The target is a Coenzyme Q-binding protein COQ10 START domain-containing protein from the Cyanobacteriota/Melainabacteria group, and the binder is an 85-residue helical miniprotein. Every structure and binding effect described here is computed, and none has been measured.

Target sequence: MKKSLGLLATLAICSFTASPAFSQSPSDGVTGKVEITAPAQAVWDAVHHERQSDPDITYSKVVEQKGNRVLLEQKFNSIPVVGAATCLLVQEETPLKRIDYKMVRSDKFKEMWGSWELAESPSGITLSLHSVLDTGLPYAQSVTNQFLKSKIDARLARVKTAAEGLAQKAH

Starting design: SYFARRFRRERRRTRRLLRRLRGGEPPSERELEAWDSALARLAVEASERGSEEGRELLEVILEVLEVIERRLKRLRRASRRSSAG

A model of the two together, with the target as the first chain:
Amino acid sequence: MKKSLGLLATLAICSFTASPAFSQSPSDGVTGKVEITAPAQAVWDAVHHERQSDPDITYSKVVEQKGNRVLLEQKFNSIPVVGAATCLLVQEETPLKRIDYKMVRSDKFKEMWGSWELAESPSGITLSLHSVLDTGLPYAQSVTNQFLKSKIDARLARVKTAAEGLAQKAH
Amino acid sequence: SYFARRFRRERRRTRRLLRRLRGGEPPSERELEAWDSALARLAVEASERGSEEGRELLEVILEVLEVIERRLKRLRRASRRSSAG
């Protein structure tokens, strides 16, 4: 009976119980950031150009658009392990600030969502990209997260180059 | 080609790791995590090439990752039970 007092202190520590591995939720996702010496408008335009020219996307079709909310059908050409995947997603924009996207349904994905975020910084813009992808394959999440990290880093690098190029031409 | 030879070499190395995991002294949790990370990077690379050698390498990598992930899960459960005692 008296040993239960030590369990109360241990129970407080155990309240940090991370989501069980069985949830398969990539709740943390993968985030990348880059500093871009350019105005917010140039960064915003470069993000939209990147979304249109992304080499990982076979096609992106607007199914419906109502203001800053877009329903998109996208096909990704090669996701590790699962191969080609098609996704219907809702995208919502807050101009010059962020783009949020979330899966409605997919033939291969269990969960997919993310965001682009532009934040003011002393030297221009801190651009962030956060992505969550779960293919439902329990032993492939490390592969999926490594894939996301590689793609995020490449996308941010291309946007930085493009945005800074646009800013130089404006002068 | 260079990539085909490289992927065949990596496939042989990965199969040797699989045999070690199944028959050898159990590696530490830290070693398992390091191998998990390294194999995940190699799997992405093999996937991006799309070659037959890349697919063959990917299959072996996934087999090893299943063993590693199961082993990590058992180690983490055992650690919880020890802490509870």

The starting design lays its second and third helices against the target. On helix 2, Asp36 hydrogen-bonds to target Ser142, Ala40 sits against Ser142 and Val143, and Ala43 also touches Val143. Binder Arg41 rests on target Gln146, while Val44 nestles among Val143, Gln146 and Phe147. Further along, binder Ser47 meets Pro80 in a target loop, and binder Glu48 forms a salt bridge with target Lys151. From helix 3, Leu62 reaches Val81 in the same loop, and Glu66, Glu69 and Arg70 gather around target Tyr139.

Each step mutates the current lead, meaning the best binder so far, and is judged against it.

## Step 1: Positions 44 and 48

Problem: Is predicted binding preserved with threonine in place of Val44 and arginine in place of Glu48?

Solution: No, it is greatly reduced, and the starting design stays the lead. The variant has no reliable pose. Threonine brings a hydroxyl to a spot beside target Val143 and Phe147, and arginine turns the attraction to target Lys151 into a likely repulsion. Either mutation could be responsible.

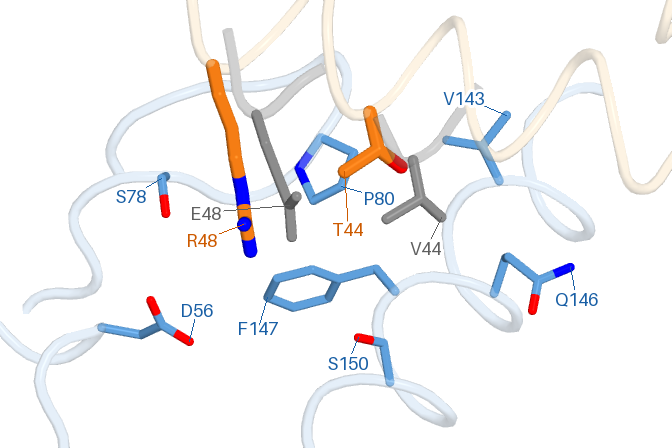
Thr44 and Arg48 near target Val143, Gln146 and Phe147, with old side chains gray, new ones orange and target residues blue. These views use one predicted model apiece and draw its polar contacts as dashes; only those that persist from model to model count as bonds in the text.

## Step 2: Position 36

Problem: What does tyrosine in place of Asp36 do to predicted binding?

Solution: It weakens binding severely, and the mutation is dropped. Aspartate offers a compact hydrogen-bonding partner to target Ser142, whereas the tyrosine variant finds no convincing placement. The ring is probably too bulky for that role.

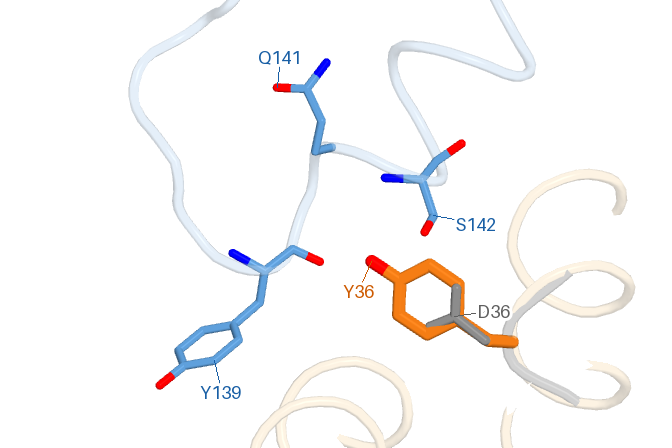
Tyrosine in place of Asp36, overlaid on the earlier pose near target Tyr139, Gln141 and Ser142.

## Step 3: Positions 41, 49 and 69

Problem: With lysine in place of Arg41, histidine in place of Arg49 and glutamine in place of Glu69, is the variant predicted to bind worse than the current lead?

Solution: No, it is predicted to bind better, and all three mutations carry forward. Lys41 rests on target Gln146 as arginine does, and position 49 has no lasting target contact either way. Gln69 keeps the contact with target Tyr139 and adds a hydrogen bond to Ser142. That bond may help, but the three effects cannot be separated.

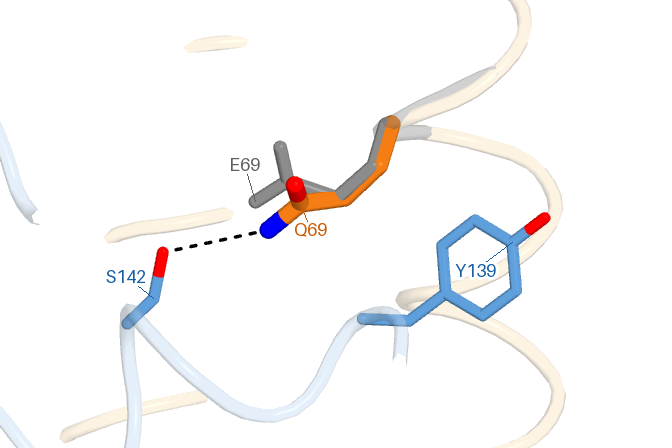
Glutamine in place of Glu69 beside target Tyr139 and Ser142, with the old binder overlaid on the new pose.

## Step 4: Positions 36, 44 and 66

Problem: With glutamate in place of Asp36, leucine in place of Val44 and glutamine in place of Glu66, how does predicted binding compare with the current lead's?

Solution: It is far worse, so the lead stands. These positions face target Ser142, the Val143 and Phe147 patch, and Tyr139, respectively, and the variant's pose is too uncertain to show what becomes of those contacts. Leucine may overfill valine's space, though even conservative mutations are hard to judge in a group.

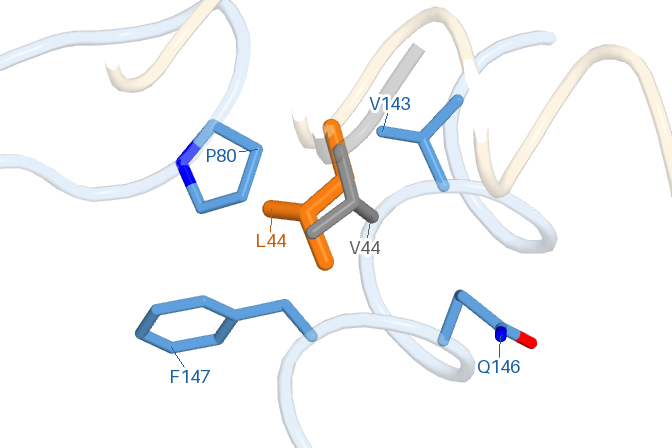
Leucine in place of Val44 near target Pro80, Val143, Gln146 and Phe147.

## Step 5: Positions 36 and 47

Problem: Do glutamate in place of Asp36 and tryptophan in place of Ser47 reduce predicted affinity?

Solution: No, they raise it, and both join the current lead. Where serine touches only target Pro80, tryptophan spreads over Ile79, Pro80, Val81 and Gly83 and hydrogen-bonds to Ser78. Its broad ring seems well suited to this largely nonpolar loop. Binder Glu36 now lies against target Ser142 without aspartate's hydrogen bond, and binder Gln69 loses its own bond to that serine.

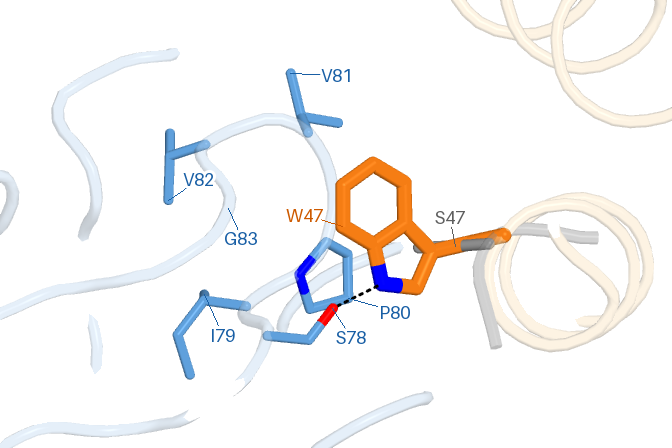
Tryptophan in place of Ser47 beside the target loop from Ser78 to Gly83.

## Step 6: Positions 40, 44 and 69

Problem: Do leucine in place of Ala40, proline in place of Val44 and leucine in place of Gln69 raise, lower or preserve predicted binding?

Solution: They lower it sharply, and none is kept. In the lead, Ala40 touches target Ser142, Val44 holds its usual patch and Gln69 now leans on target Pro138. The variant yields no trustworthy pose. Proline tends to disrupt helices and Leu40 may crowd the interface, but neither is tested alone here.

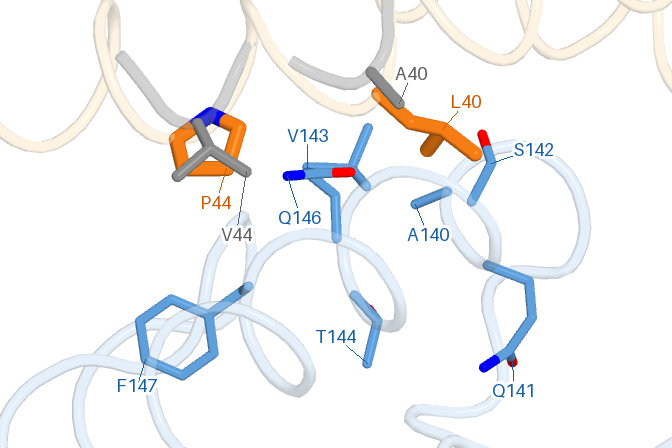
Pro44 and Leu40, overlaid on the earlier pose near target Ser142, Val143, Gln146 and Phe147.

## Step 7: Position 40

Problem: Is predicted binding preserved with glycine in place of Ala40?

Solution: No, it is reduced, and alanine stays. Alanine's methyl group presses on target Ser142, while glycine only grazes Ser142, Val143 and Gln146. Removing the methyl probably loosens the fit, and glycine may also make the helix less stable.

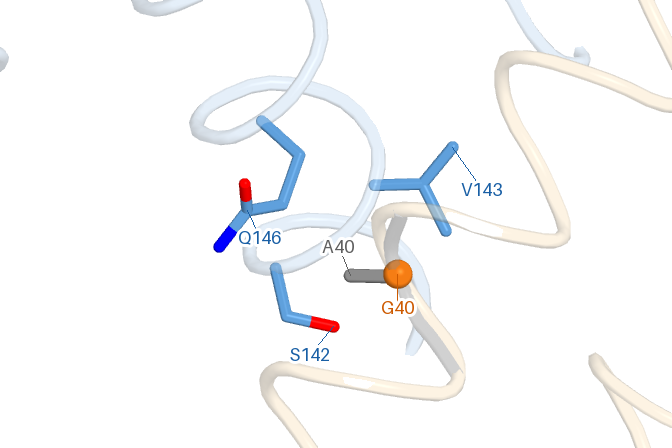
Glycine in place of Ala40 near target Ser142, Val143 and Gln146, with the old binder overlaid on the new pose.

## Step 8: Positions 36 and 41

Problem: What do asparagine in place of Glu36 and leucine in place of Lys41 do to predicted binding?

Solution: They weaken it, so the lead is unchanged. Asn36 hydrogen-bonds to target Ser142, which glutamate simply rests against, and Leu41 takes over lysine's contact with target Gln146. The binder shifts its pose, but these local contacts do not explain the decline. An added hydrogen bond is no guarantee of a better design.

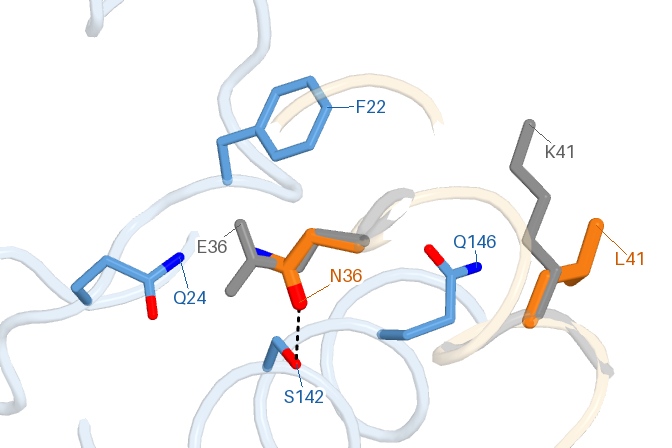
Asn36 and Leu41 with target Phe22, Gln24, Ser142 and Gln146, with the old binder overlaid on the new pose.

## Step 9: Position 47

Problem: With serine in place of Trp47, is the variant predicted to bind worse than the current lead?

Solution: Yes, the prediction is worse, and tryptophan is retained. Coverage of the target loop shrinks to Pro80 and the hydrogen bond to Ser78 disappears. A renewed contact between binder Gln69 and target Tyr139 does not compensate. Because Glu36 stays put, this reversal shows that tryptophan contributes in its own right.

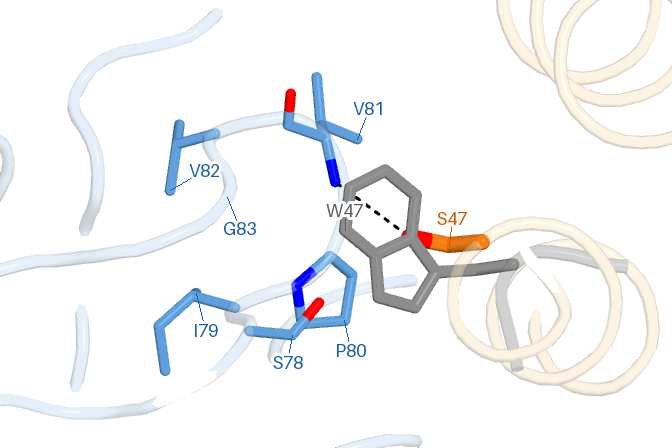
Serine in place of Trp47 beside target Ser78, Ile79, Pro80, Val81 and Gly83.

## Step 10: Position 80

Problem: With histidine in place of the binder's Arg80, how does predicted binding compare with the current lead's?

Solution: It is comparable, and the lead keeps arginine. Neither side chain at this helix 3 position makes steady contact with the target, which probably explains the indifference.

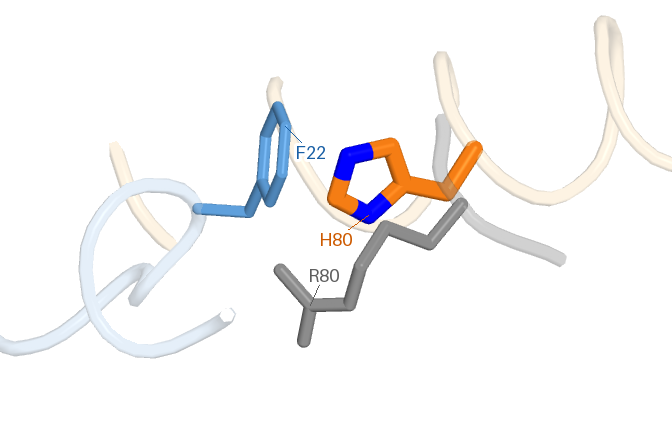
Histidine in place of binder Arg80, shown with target Phe22.

## Step 11: Positions 41, 48 and 62

Problem: Do asparagine in place of Lys41, tyrosine in place of Glu48 and methionine in place of Leu62 reduce predicted affinity?

Solution: Yes, drastically, and all three are discarded. No dependable pose emerges. Tyrosine cannot reproduce the salt bridge to target Lys151, asparagine has less reach toward target Gln146, and methionine reshapes a side chain that now fits against target Val81, Tyr139 and Ala140. The loss cannot be assigned to any one of them.

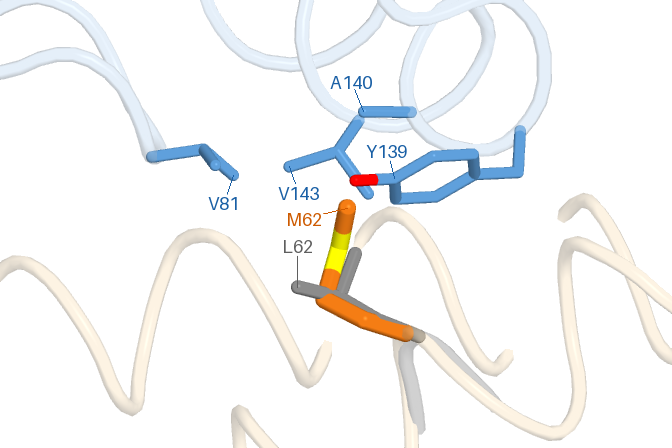
Methionine in place of Leu62, overlaid on the earlier pose near target Val81, Tyr139, Ala140 and Val143.

## Step 12: Position 69

Problem: Does valine in place of Gln69 raise, lower or preserve predicted binding?

Solution: It raises it, and this variant becomes the current lead. Glutamine leans on target Pro138, whereas valine settles against Tyr139. A compact nonpolar side chain plausibly suits that aromatic ring. Binder Glu36 also gains a hydrogen bond to target Ser142, so part of the benefit may be indirect.

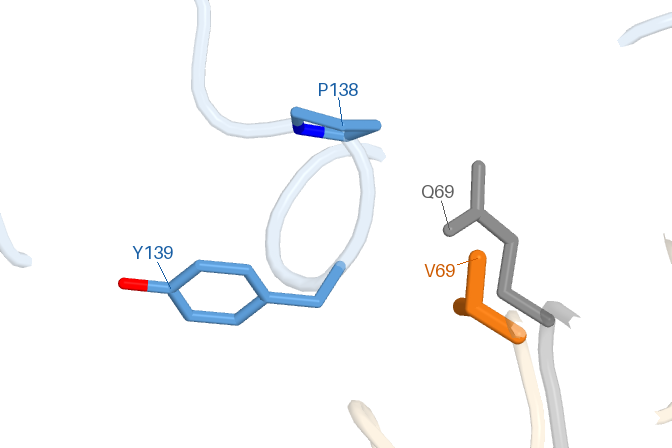
Valine in place of Gln69 beside target Pro138 and Tyr139.

## Step 13: Position 40

Problem: Is predicted binding preserved with isoleucine in place of Ala40?

Solution: No, it falls steeply, and alanine stays. Alanine fits against target Ser142 and Val143, but the isoleucine variant cannot be placed with confidence. Together with the glycine result, this suggests a gap with room for a methyl group and little more.

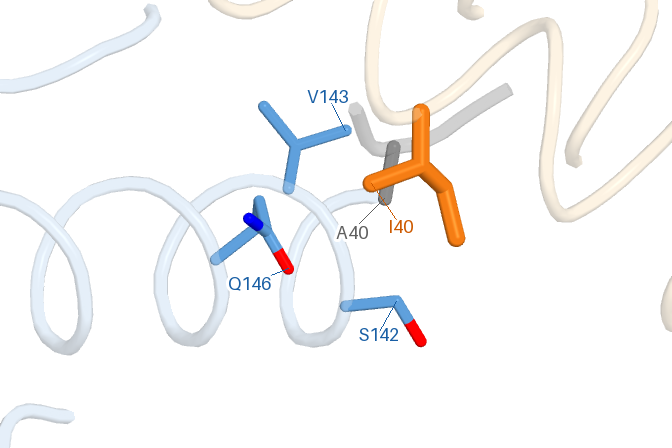
Isoleucine in place of Ala40 near target Ser142, Val143 and Gln146.

## Step 14: Position 47

Problem: What does methionine in place of Trp47 do to predicted binding?

Solution: It weakens binding, and the lead stands. Methionine touches target Pro80 and Phe147 but gives up the rest of the loop, including the Ser78 hydrogen bond. Binder Glu48 trades its salt bridge with target Lys151 for a hydrogen bond to Ser150, and binder Arg70 gains packing and a hydrogen bond with target Tyr139. Meanwhile, binder Val44 loses target Val143 and binder Leu62 loses Tyr139. Nonpolar character alone seems a poor substitute for tryptophan's broad ring and hydrogen-bond donor.

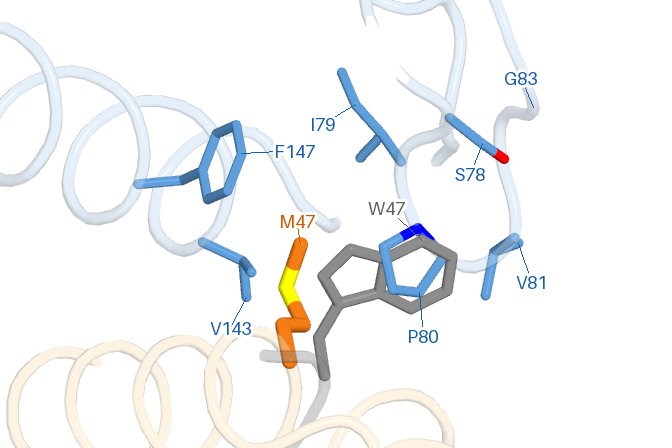
Methionine in place of Trp47 with the target loop from Ser78 to Gly83, along with Val143 and Phe147.

## Step 15: Position 69

Problem: With alanine in place of Val69, is the variant predicted to bind worse than the current lead?

Solution: Yes, the prediction is worse, so valine remains. Alanine appears too short to reach target Tyr139 and keeps no steady contact. The hydrogen bond from binder Glu36 to target Ser142, which arrives with valine, leaves with it too.

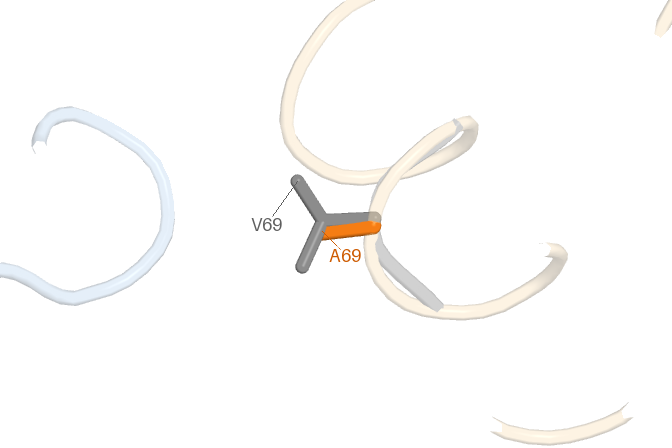
Alanine in place of Val69, with the old binder overlaid on the new pose and no target residue near enough to draw.

## Step 16: Position 44

Problem: With alanine in place of Val44, how does predicted binding compare with the current lead's?

Solution: It is much worse, and valine is kept. The variant has no well-defined pose. Trimming valine probably leaves a hollow among target Val143, Gln146 and Phe147. Unlike the earlier mutations here, this one comes alone, so it points directly to the importance of Val44.

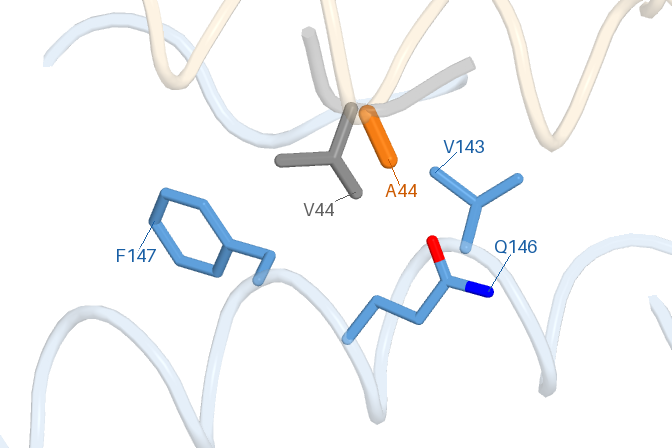
Alanine in place of Val44 near target Val143, Gln146 and Phe147.

## Step 17: Positions 36 and 40

Problem: Do aspartate in place of Glu36 and valine in place of Ala40 reduce predicted affinity?

Solution: Yes, heavily, and neither carries forward. The lead's contacts with target Ser142 and Val143 give way to an uncertain pose. Aspartate hydrogen-bonds to Ser142 in the starting design, while branched isoleucine fares badly at position 40. Crowding by valine is therefore the likelier cause, though it is not isolated.

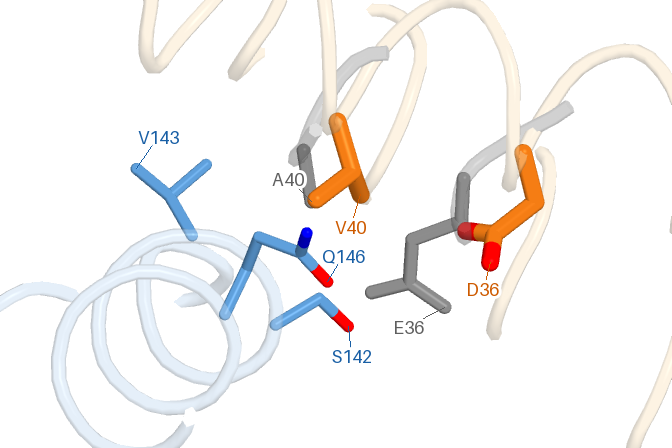
Val40 and Asp36 near target Ser142, Val143 and Gln146.

## Step 18: Position 62

Problem: Does valine in place of Leu62 raise, lower or preserve predicted binding?

Solution: It lowers it, and leucine stays. Leucine spans target Val81 and Tyr139, linking loop and helix, while the shorter valine touches only Tyr139. The lost reach probably accounts for the decline.

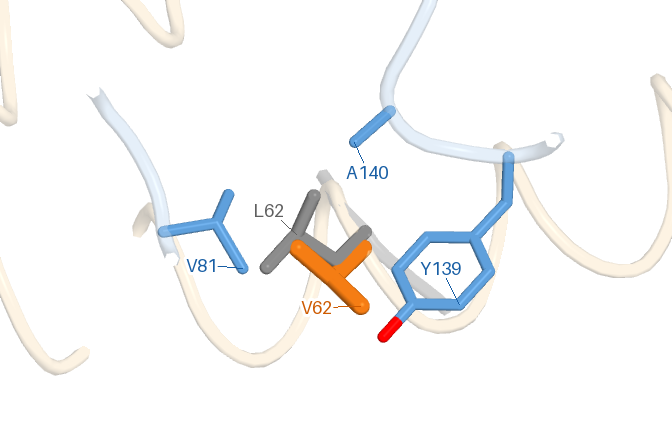
Valine in place of Leu62 near target Val81, Tyr139 and Ala140.

## What the predictions favor

The best design overall is the lead from step 12, which has a confidently modelled interface and is predicted to bind far better than the start. It carries glutamate in place of Asp36, lysine in place of Arg41, tryptophan in place of Ser47, histidine in place of Arg49 and valine in place of Glu69.

Final design: SYFARRFRRERRRTRRLLRRLRGGEPPSERELEAWESALAKLAVEAWEHGSEEGRELLEVILEVLEVIVRRLKRLRRASRRSSAG

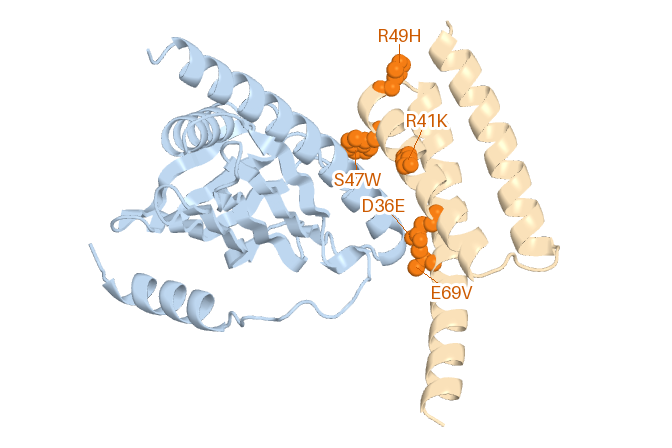
The whole final complex, with the target pale blue, the binder pale orange and side chains that differ from the start as orange spheres.

The predictions favor a binder that fits closely against the target's helical surface from Tyr139 to Lys151 while covering the loop from Ser78 to Gly83. On binder helix 2, that means alanine at 40 against Ser142 and Val143, valine at 44 among Val143, Gln146 and Phe147, and tryptophan at 47 across the loop. On helix 3, it means nonpolar side chains with enough reach: leucine at 62 to bridge Val81 and Tyr139, and valine at 69 to meet Tyr139.

Around this core, the favored design keeps an acidic residue at 36 for target Ser142, lysine at 41 for Gln146, alanine at 43 for Val143, and glutamates at 48 and 66 for Lys151 and Tyr139. Support for these is less direct, since positions 41, 48 and 66 change only in groups and 43 is never varied.

The predictions argue against tyrosine at binder position 36, against glycine or bulky branched side chains at 40, and against smaller side chains at 44, 47, 62 or 69. Every variant that replaces Val44 or Glu48 fares much worse in the models, so both are best left in place.